# Editing a minibinder against a Bacillota nucleotide modification associated domain

The starting design is a 70-residue minibinder that lays its second and fourth helices across a largely hydrophobic, helical face of its target, with its third helix at one edge. The target is a nucleotide modification associated domain-containing protein from Bacillota, or possibly one domain of it.

Target sequence: MNYVETGKQIGELVQIKNEMYGDAFNKSGEFLEILYPDGIRPDQYKDMLAVVRIFDKLMRVANGNQGNENAFMDIAGYGILKSIEDKSE

Starting binder sequence: SLVDKYAEELKSAKNATSKFFKLLSLAYLLGGGNSEEIKEAIYKIAKKASDDPDVKRVFRAFSLIFGFKQ

In silico complex, binder last:
């Protein structure tokens, strides 16, 4: 497979995934603006990365994708860890 | 009720990000691992606590994803 053919296959995959997940790229930015209206400081990067992973899982749930039953277990894991962190403060 | 208790716990988290994570934990506990029950729990807890400005922000974020009516 040459570089041009690989680039075409990647572009086709991106198109399919965007159509499957509804406009997730645009919604991810809007979602982050809602949670972080003043922007993100470096000490928030860890939390922001977790938020982005959760956003992807929530979009799958919202669109009825088949992996959603395990998604909330993974999501609850993040919430438990963050709850413990908040209590230590 | 349990929803009332969880709404108060949600409001006690320190900022919108912590409330976002806390809501997910509380909703999981209420919904018992069932996706539709957890989604409903997110709505019920956040709506009950929506007098908190940060909870309103969190509710808007989930509404963007799930299409909740306010």

None of these binders has been made or tested; all structures and binding effects are predictions.

## Ser25Val

Binder Ser25, in helix 2, hydrogen-bonds to the backbone of target Gly79. The predicted call on Ser25Val is far worse binding than the starting design. The mutant cannot be placed reliably on the target, so no contacts are available to explain the loss.

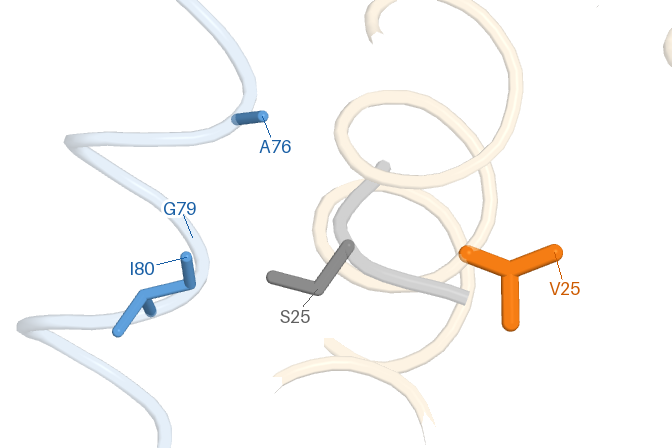
Ser25Val laid onto the earlier design's pose, with the old side chain gray, the new one orange, and target Ala76, Gly79 and Ile80 blue. Only one of the repeated predictions is pictured each time, with dashes for its possible hydrogen bonds; the text follows the consensus of the predictions, so the two can differ.

## Val58Tyr and Leu64Lys

In binder helix 4, Val58 grazes target Leu35, while Leu64 rests on target Lys27, Glu30 and Phe31. As modeled, the pair appears to impair binding. No dependable pose emerges. A charge beside the target's phenyl ring may be unwelcome, but the bulky tyrosine could also be responsible.

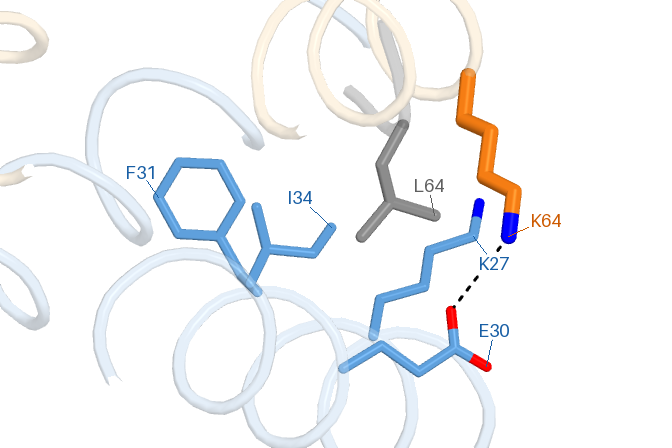
Leu64Lys beside target Lys27, Glu30, Phe31 and Ile34.

## Ala16Met and Ala61Gln

Binder Ala16 just reaches target Leu35, and binder Ala61 sits against target Phe31, Ile34 and Leu35. Predicted binding strength is far lower than for the running best. The mutant has no clear docking position. Crowding at position 61 is plausible, though neither edit is tried alone.

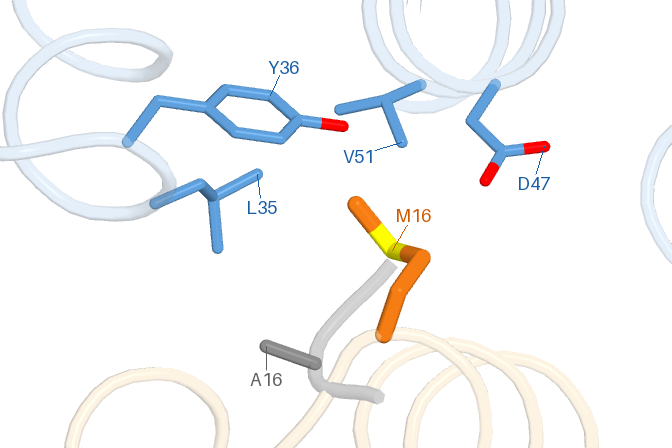
Ala16Met near target Leu35, Tyr36, Asp47 and Val51.

## Phe20His and Arg57Lys

Binder Phe20 fills a patch formed by target Phe31, Leu35, Val51 and Ile54; binder Arg57 lies along target Ile34 and Pro37. The computed verdict on the pair is far worse binding. The pose is uncertain, but polar histidine probably suits this oily patch poorly, and the lysine may contribute.

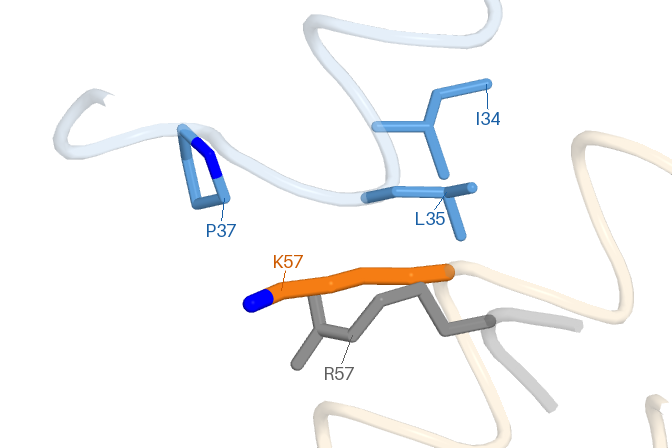
Arg57Lys beside target Ile34, Leu35 and Pro37.

## Ser25Ile

This edit replaces the binder serine that bonds to the backbone of target Gly79. In the model, it appears to leave binding about the same. Isoleucine packs against that glycine, while binder Lys14 loses its salt bridge to target Glu89 and binder Phe21 leaves target Tyr78. These contacts do not explain why isoleucine is tolerated when the smaller valine was not.

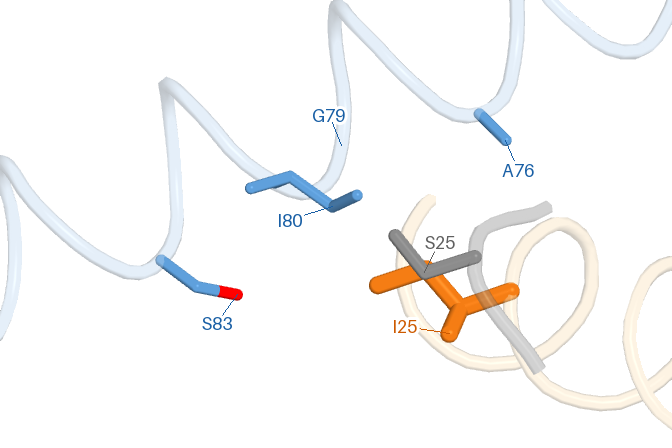
Ser25Ile near target Ala76, Gly79, Ile80 and Ser83.

## Ser25Ala

Alanine removes the binder hydroxyl that bonds to target Gly79. Predicted binding seems level with the running best. The methyl group touches target Gly79 and Ile80, suggesting that the hydrogen bond is dispensable.

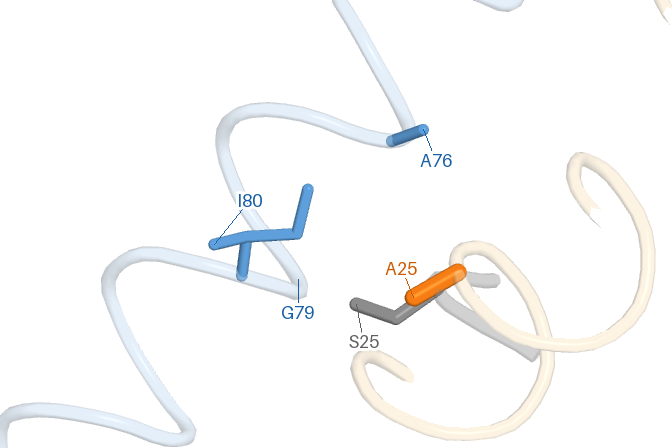
Ser25Ala beside target Ala76, Gly79 and Ile80.

## Ser35Ile

Binder Ser35, in helix 3, leans on target Phe72. The predicted call on Ser35Ile is no real difference. Isoleucine meets the same ring and finds no new partner, so its bulk apparently adds little.

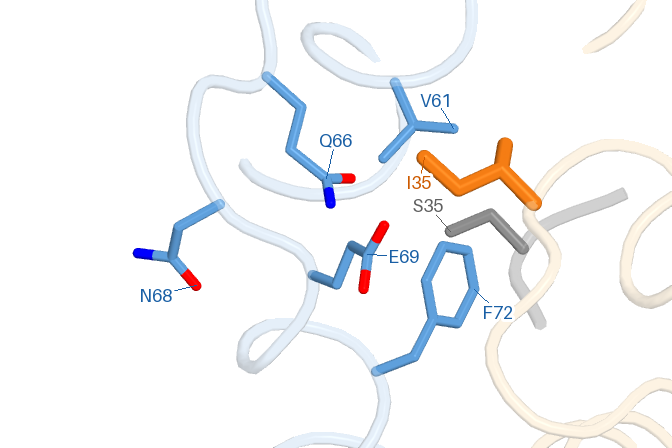
Ser35Ile near target Asn68, Glu69 and Phe72.

## Ser35Ala and Ile65Val

Binder Ser35 touches target Phe72, and binder Ile65, in helix 4, sits among target Phe31, Phe55, Leu58 and Met59. Modeled together, the edits appear to enhance binding, and this mutant becomes the running best. Both smaller residues keep their partners, so the contacts leave the gain unexplained. Alanine may stabilize its helix, or valine may fit more easily.

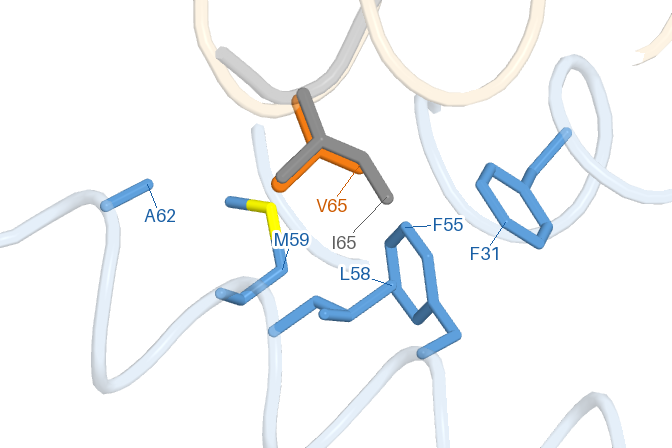
Ile65Val among target Phe31, Phe55, Leu58 and Met59.

## Thr17Val and Ser25Val

In the running best, binder Thr17 touches target Asp47, and binder Ser25 bonds to the backbone of target Ile80. Predicted binding strength is higher for this mutant, and both edits carry forward.

Binder Val17 meets target Leu35 and Tyr36, and binder Val25 meets target Ile80, although binder Arg57 leaves target Leu35. Trading hydroxyls for methyl groups may suit these nonpolar neighbors. Yet Ser25Val alone fared far worse in the starting design, so its effect seems to depend on the surrounding sequence, and neither edit earns separate credit.

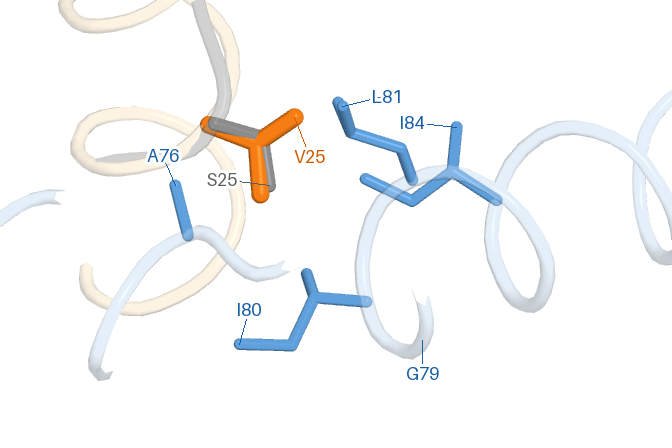
Ser25Val near target Gly79, Ile80, Leu81 and Ile84.

## Leu24Thr

Binder Leu24, in helix 2, contacts target Ile54 and Ile75. The computed verdict on Leu24Thr is better binding, and the edit joins the running best. Threonine retains only target Ile75. The contacts offer no clear reason for the gain, though a shorter side chain might let neighboring rings settle more comfortably.

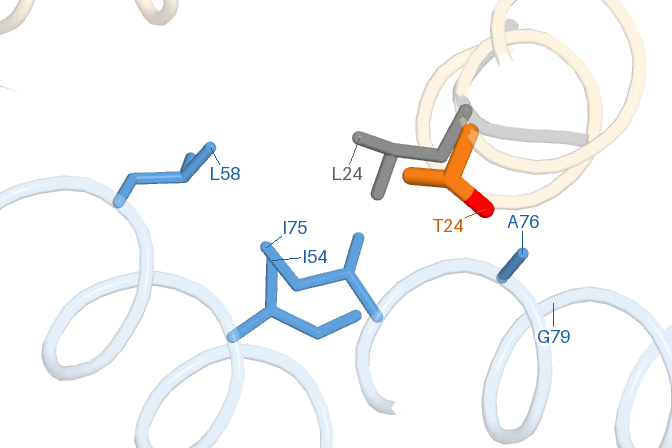
Leu24Thr near target Ile54, Leu58 and Ile75.

## Val17Tyr and Phe66Trp

Binder Val17 now touches target Tyr36, while binder Phe66 covers target Leu58, Val61, Ala62 and Phe72. As modeled, these edits appear to impair binding severely. Tyrosine adds target Asp47 and a hydrogen bond to target Gln44; tryptophan keeps the old partners and bonds to the backbone of target Leu58. Binder Ala35, however, loses a backbone hydrogen bond to target Glu69. The larger rings may make their contacts at the expense of overall fit.

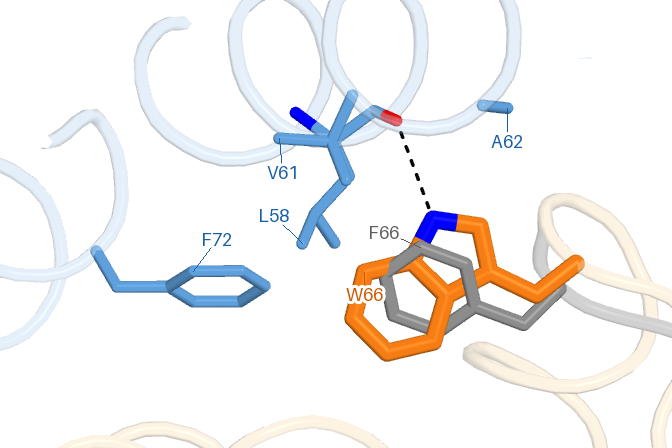
Phe66Trp against target Leu58, Val61, Ala62 and Phe72.

## Phe20Met and Tyr28Met

Binder Phe20 occupies the patch around target Val51 and Ile54, and binder Tyr28 lies on target Phe72, Met73 and Ala76. Computed binding strength falls far below the running best. Met20 no longer reaches target Ile54, Met28 misses target Ala76, and binder Phe21 loses target Asp47 and Val51. Flexible chains probably replace the broad rings poorly at one or both sites.

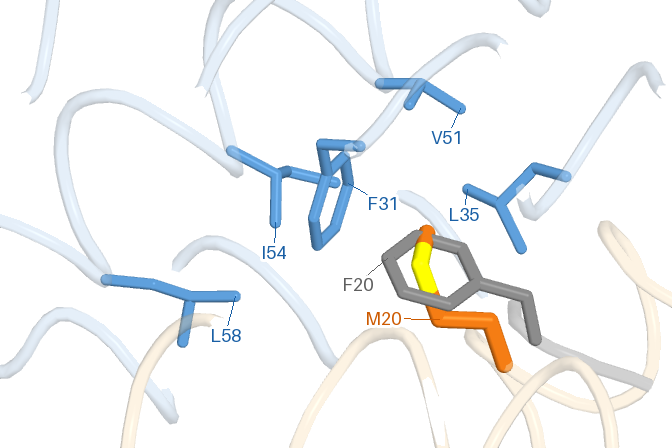
Phe20Met among target Phe31, Leu35, Val51 and Ile54.

## Ala61Leu and Leu64Ile

Binder Ala61 faces target Phe31, Ile34 and Leu35. Binder Leu64 contacts target Lys27, Glu30 and Phe31, with a backbone hydrogen bond to the lysine. The predicted call is far worse binding. Leu61 additionally reaches target Phe55, which binder Val65 loses, and Ile64 keeps only target Phe31. Together the edits may unseat helix 4.

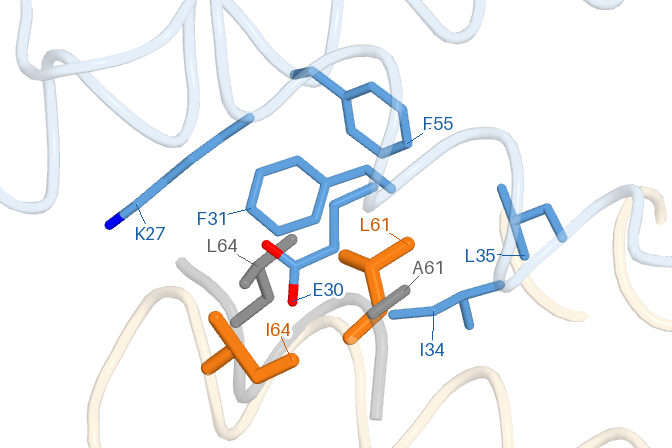
Ala61Leu and Leu64Ile near target Lys27, Phe31, Ile34 and Phe55.

## Phe21Val and Phe66His

Binder Phe21 spans target Asp47, Ala50, Val51, Ile54, Tyr78, Gly79 and Lys82; binder Phe66 covers the patch between target Leu58 and Phe72. In the model, the pair appears to weaken binding greatly. Valine retains only target Ile54 and Lys82, and histidine only target Ala62. Lost hydrophobic packing is the likely cost.

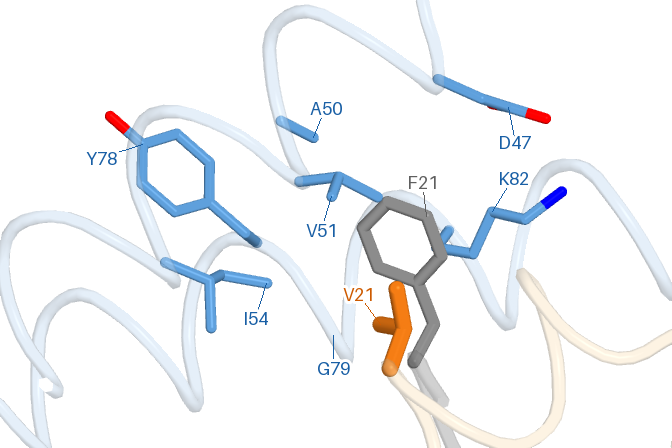
Phe21Val near target Val51, Ile54, Tyr78 and Lys82.

## Phe20Val and Ala35Lys

Binder Phe20 contacts target Phe31, Leu35, Val51 and Ile54, while binder Ala35 nestles against target Asn68, Glu69 and Phe72. Predicted binding seems weaker than for the running best. Valine reaches only target Leu35. Lysine touches target Val61 and Phe72 but lacks the backbone bond to target Glu69. Either loss could matter.

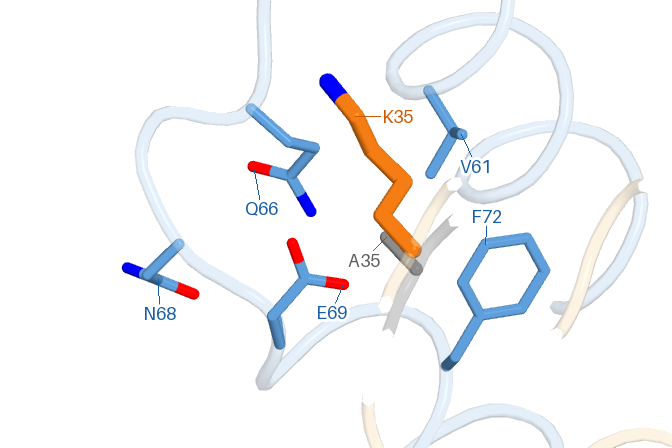
Ala35Lys near target Val61, Asn68, Glu69 and Phe72.

## Phe21Leu and Phe62Ile

Binder Phe21 bridges the target helices bearing Val51 and Lys82, and binder Phe62 rests on target Leu58. The computed verdict is far worse binding. Leucine keeps only target Lys82, isoleucine merely brushes target Phe31, and binder Ala35 parts from target Asn68 and Glu69. Hydrophobicity without the rings' shape appears insufficient.

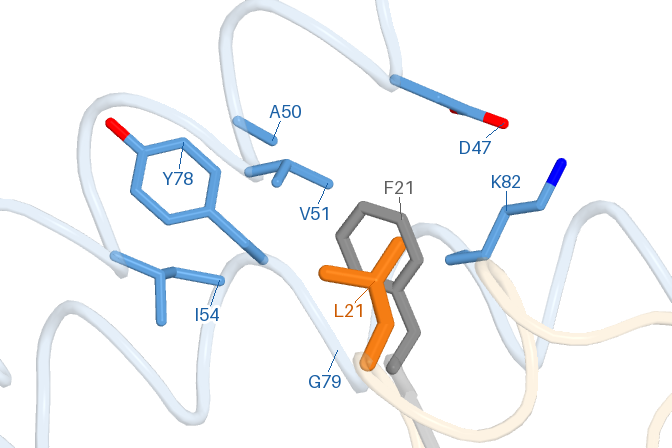
Phe21Leu near target Val51, Ile54, Tyr78 and Lys82.

## Ala61Leu

Binder Ala61 presents its methyl group to target Phe31, Ile34 and Leu35. Modeled alone, Ala61Leu appears to impair binding severely. Leucine keeps those partners, but binder Arg57 leaves target Ile34 and binder Leu64 loses its backbone bond to target Lys27. The extra bulk probably props helix 4 away from the target.

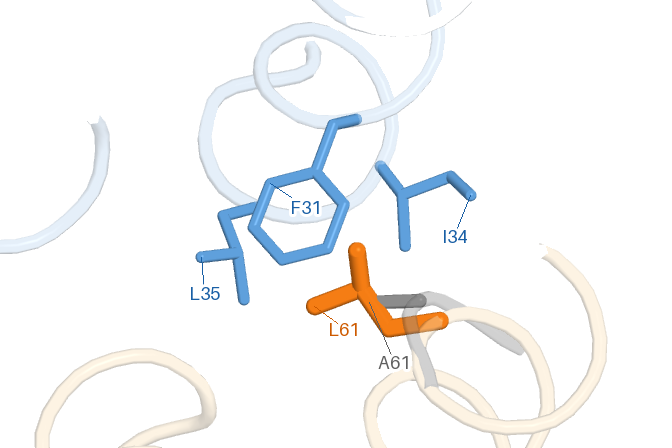
Ala61Leu against target Phe31, Ile34 and Leu35.

## Ala16Trp and Phe21Tyr

Binder Ala16 skims target Leu35, while binder Phe21 fills the site that includes target Asp47, Val51 and Tyr78. Predicted binding strength is far lower than for the running best. Tryptophan meets target Leu35 and Tyr36, the latter now lost by binder Val17, and tyrosine gives up target Asp47 and Val51. Either the indole's bulk or the added hydroxyl may shift helix 2.

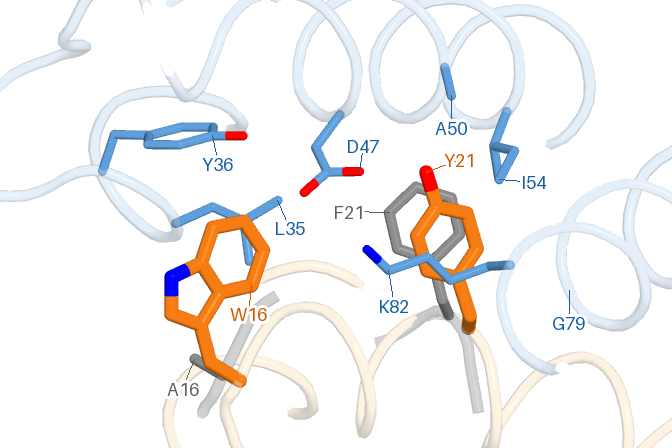
Phe21Tyr and Ala16Trp near target Leu35, Tyr36, Ile54 and Lys82.

## What the target wants from a binder

The best design overall carries Thr17Val, Leu24Thr, Ser25Val, Ser35Ala and Ile65Val. It is predicted to bind far better than the start, with a confidently modeled interface.

Final binder sequence: SLVDKYAEELKSAKNAVSKFFKLTVLAYLLGGGNAEEIKEAIYKIAKKASDDPDVKRVFRAFSLVFGFKQ

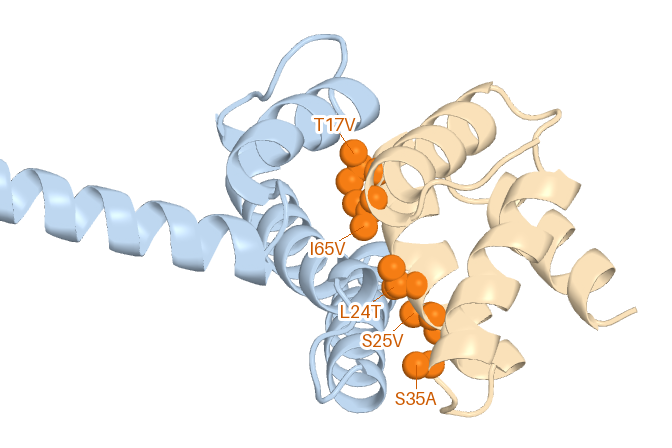
The final complex, with the target pale blue, the binder pale orange, and side chains that differ from the start as orange spheres.

The predictions favor keeping the binder's aromatic framework: Phe20 and Phe21 around target Val51 and Ile54, Tyr28 on target Phe72 and Met73, and Phe62 and Phe66 on target Leu58. Every mutant that alters one of these rings fares worse, although each carries a second edit.

Around the rings, the predictions favor compact binder residues: threonine at 24 and alanine at 61, both supported by single edits, along with valines at 17, 25 and 65 and alanine at 35, which arrive in pairs. They disfavor bulk at 61 and, less certainly, enlarging 16 or replacing Leu64. Added contacts alone do not ensure better predicted binding; this target seems to prefer side chains small enough to leave the helices and their rings closely seated.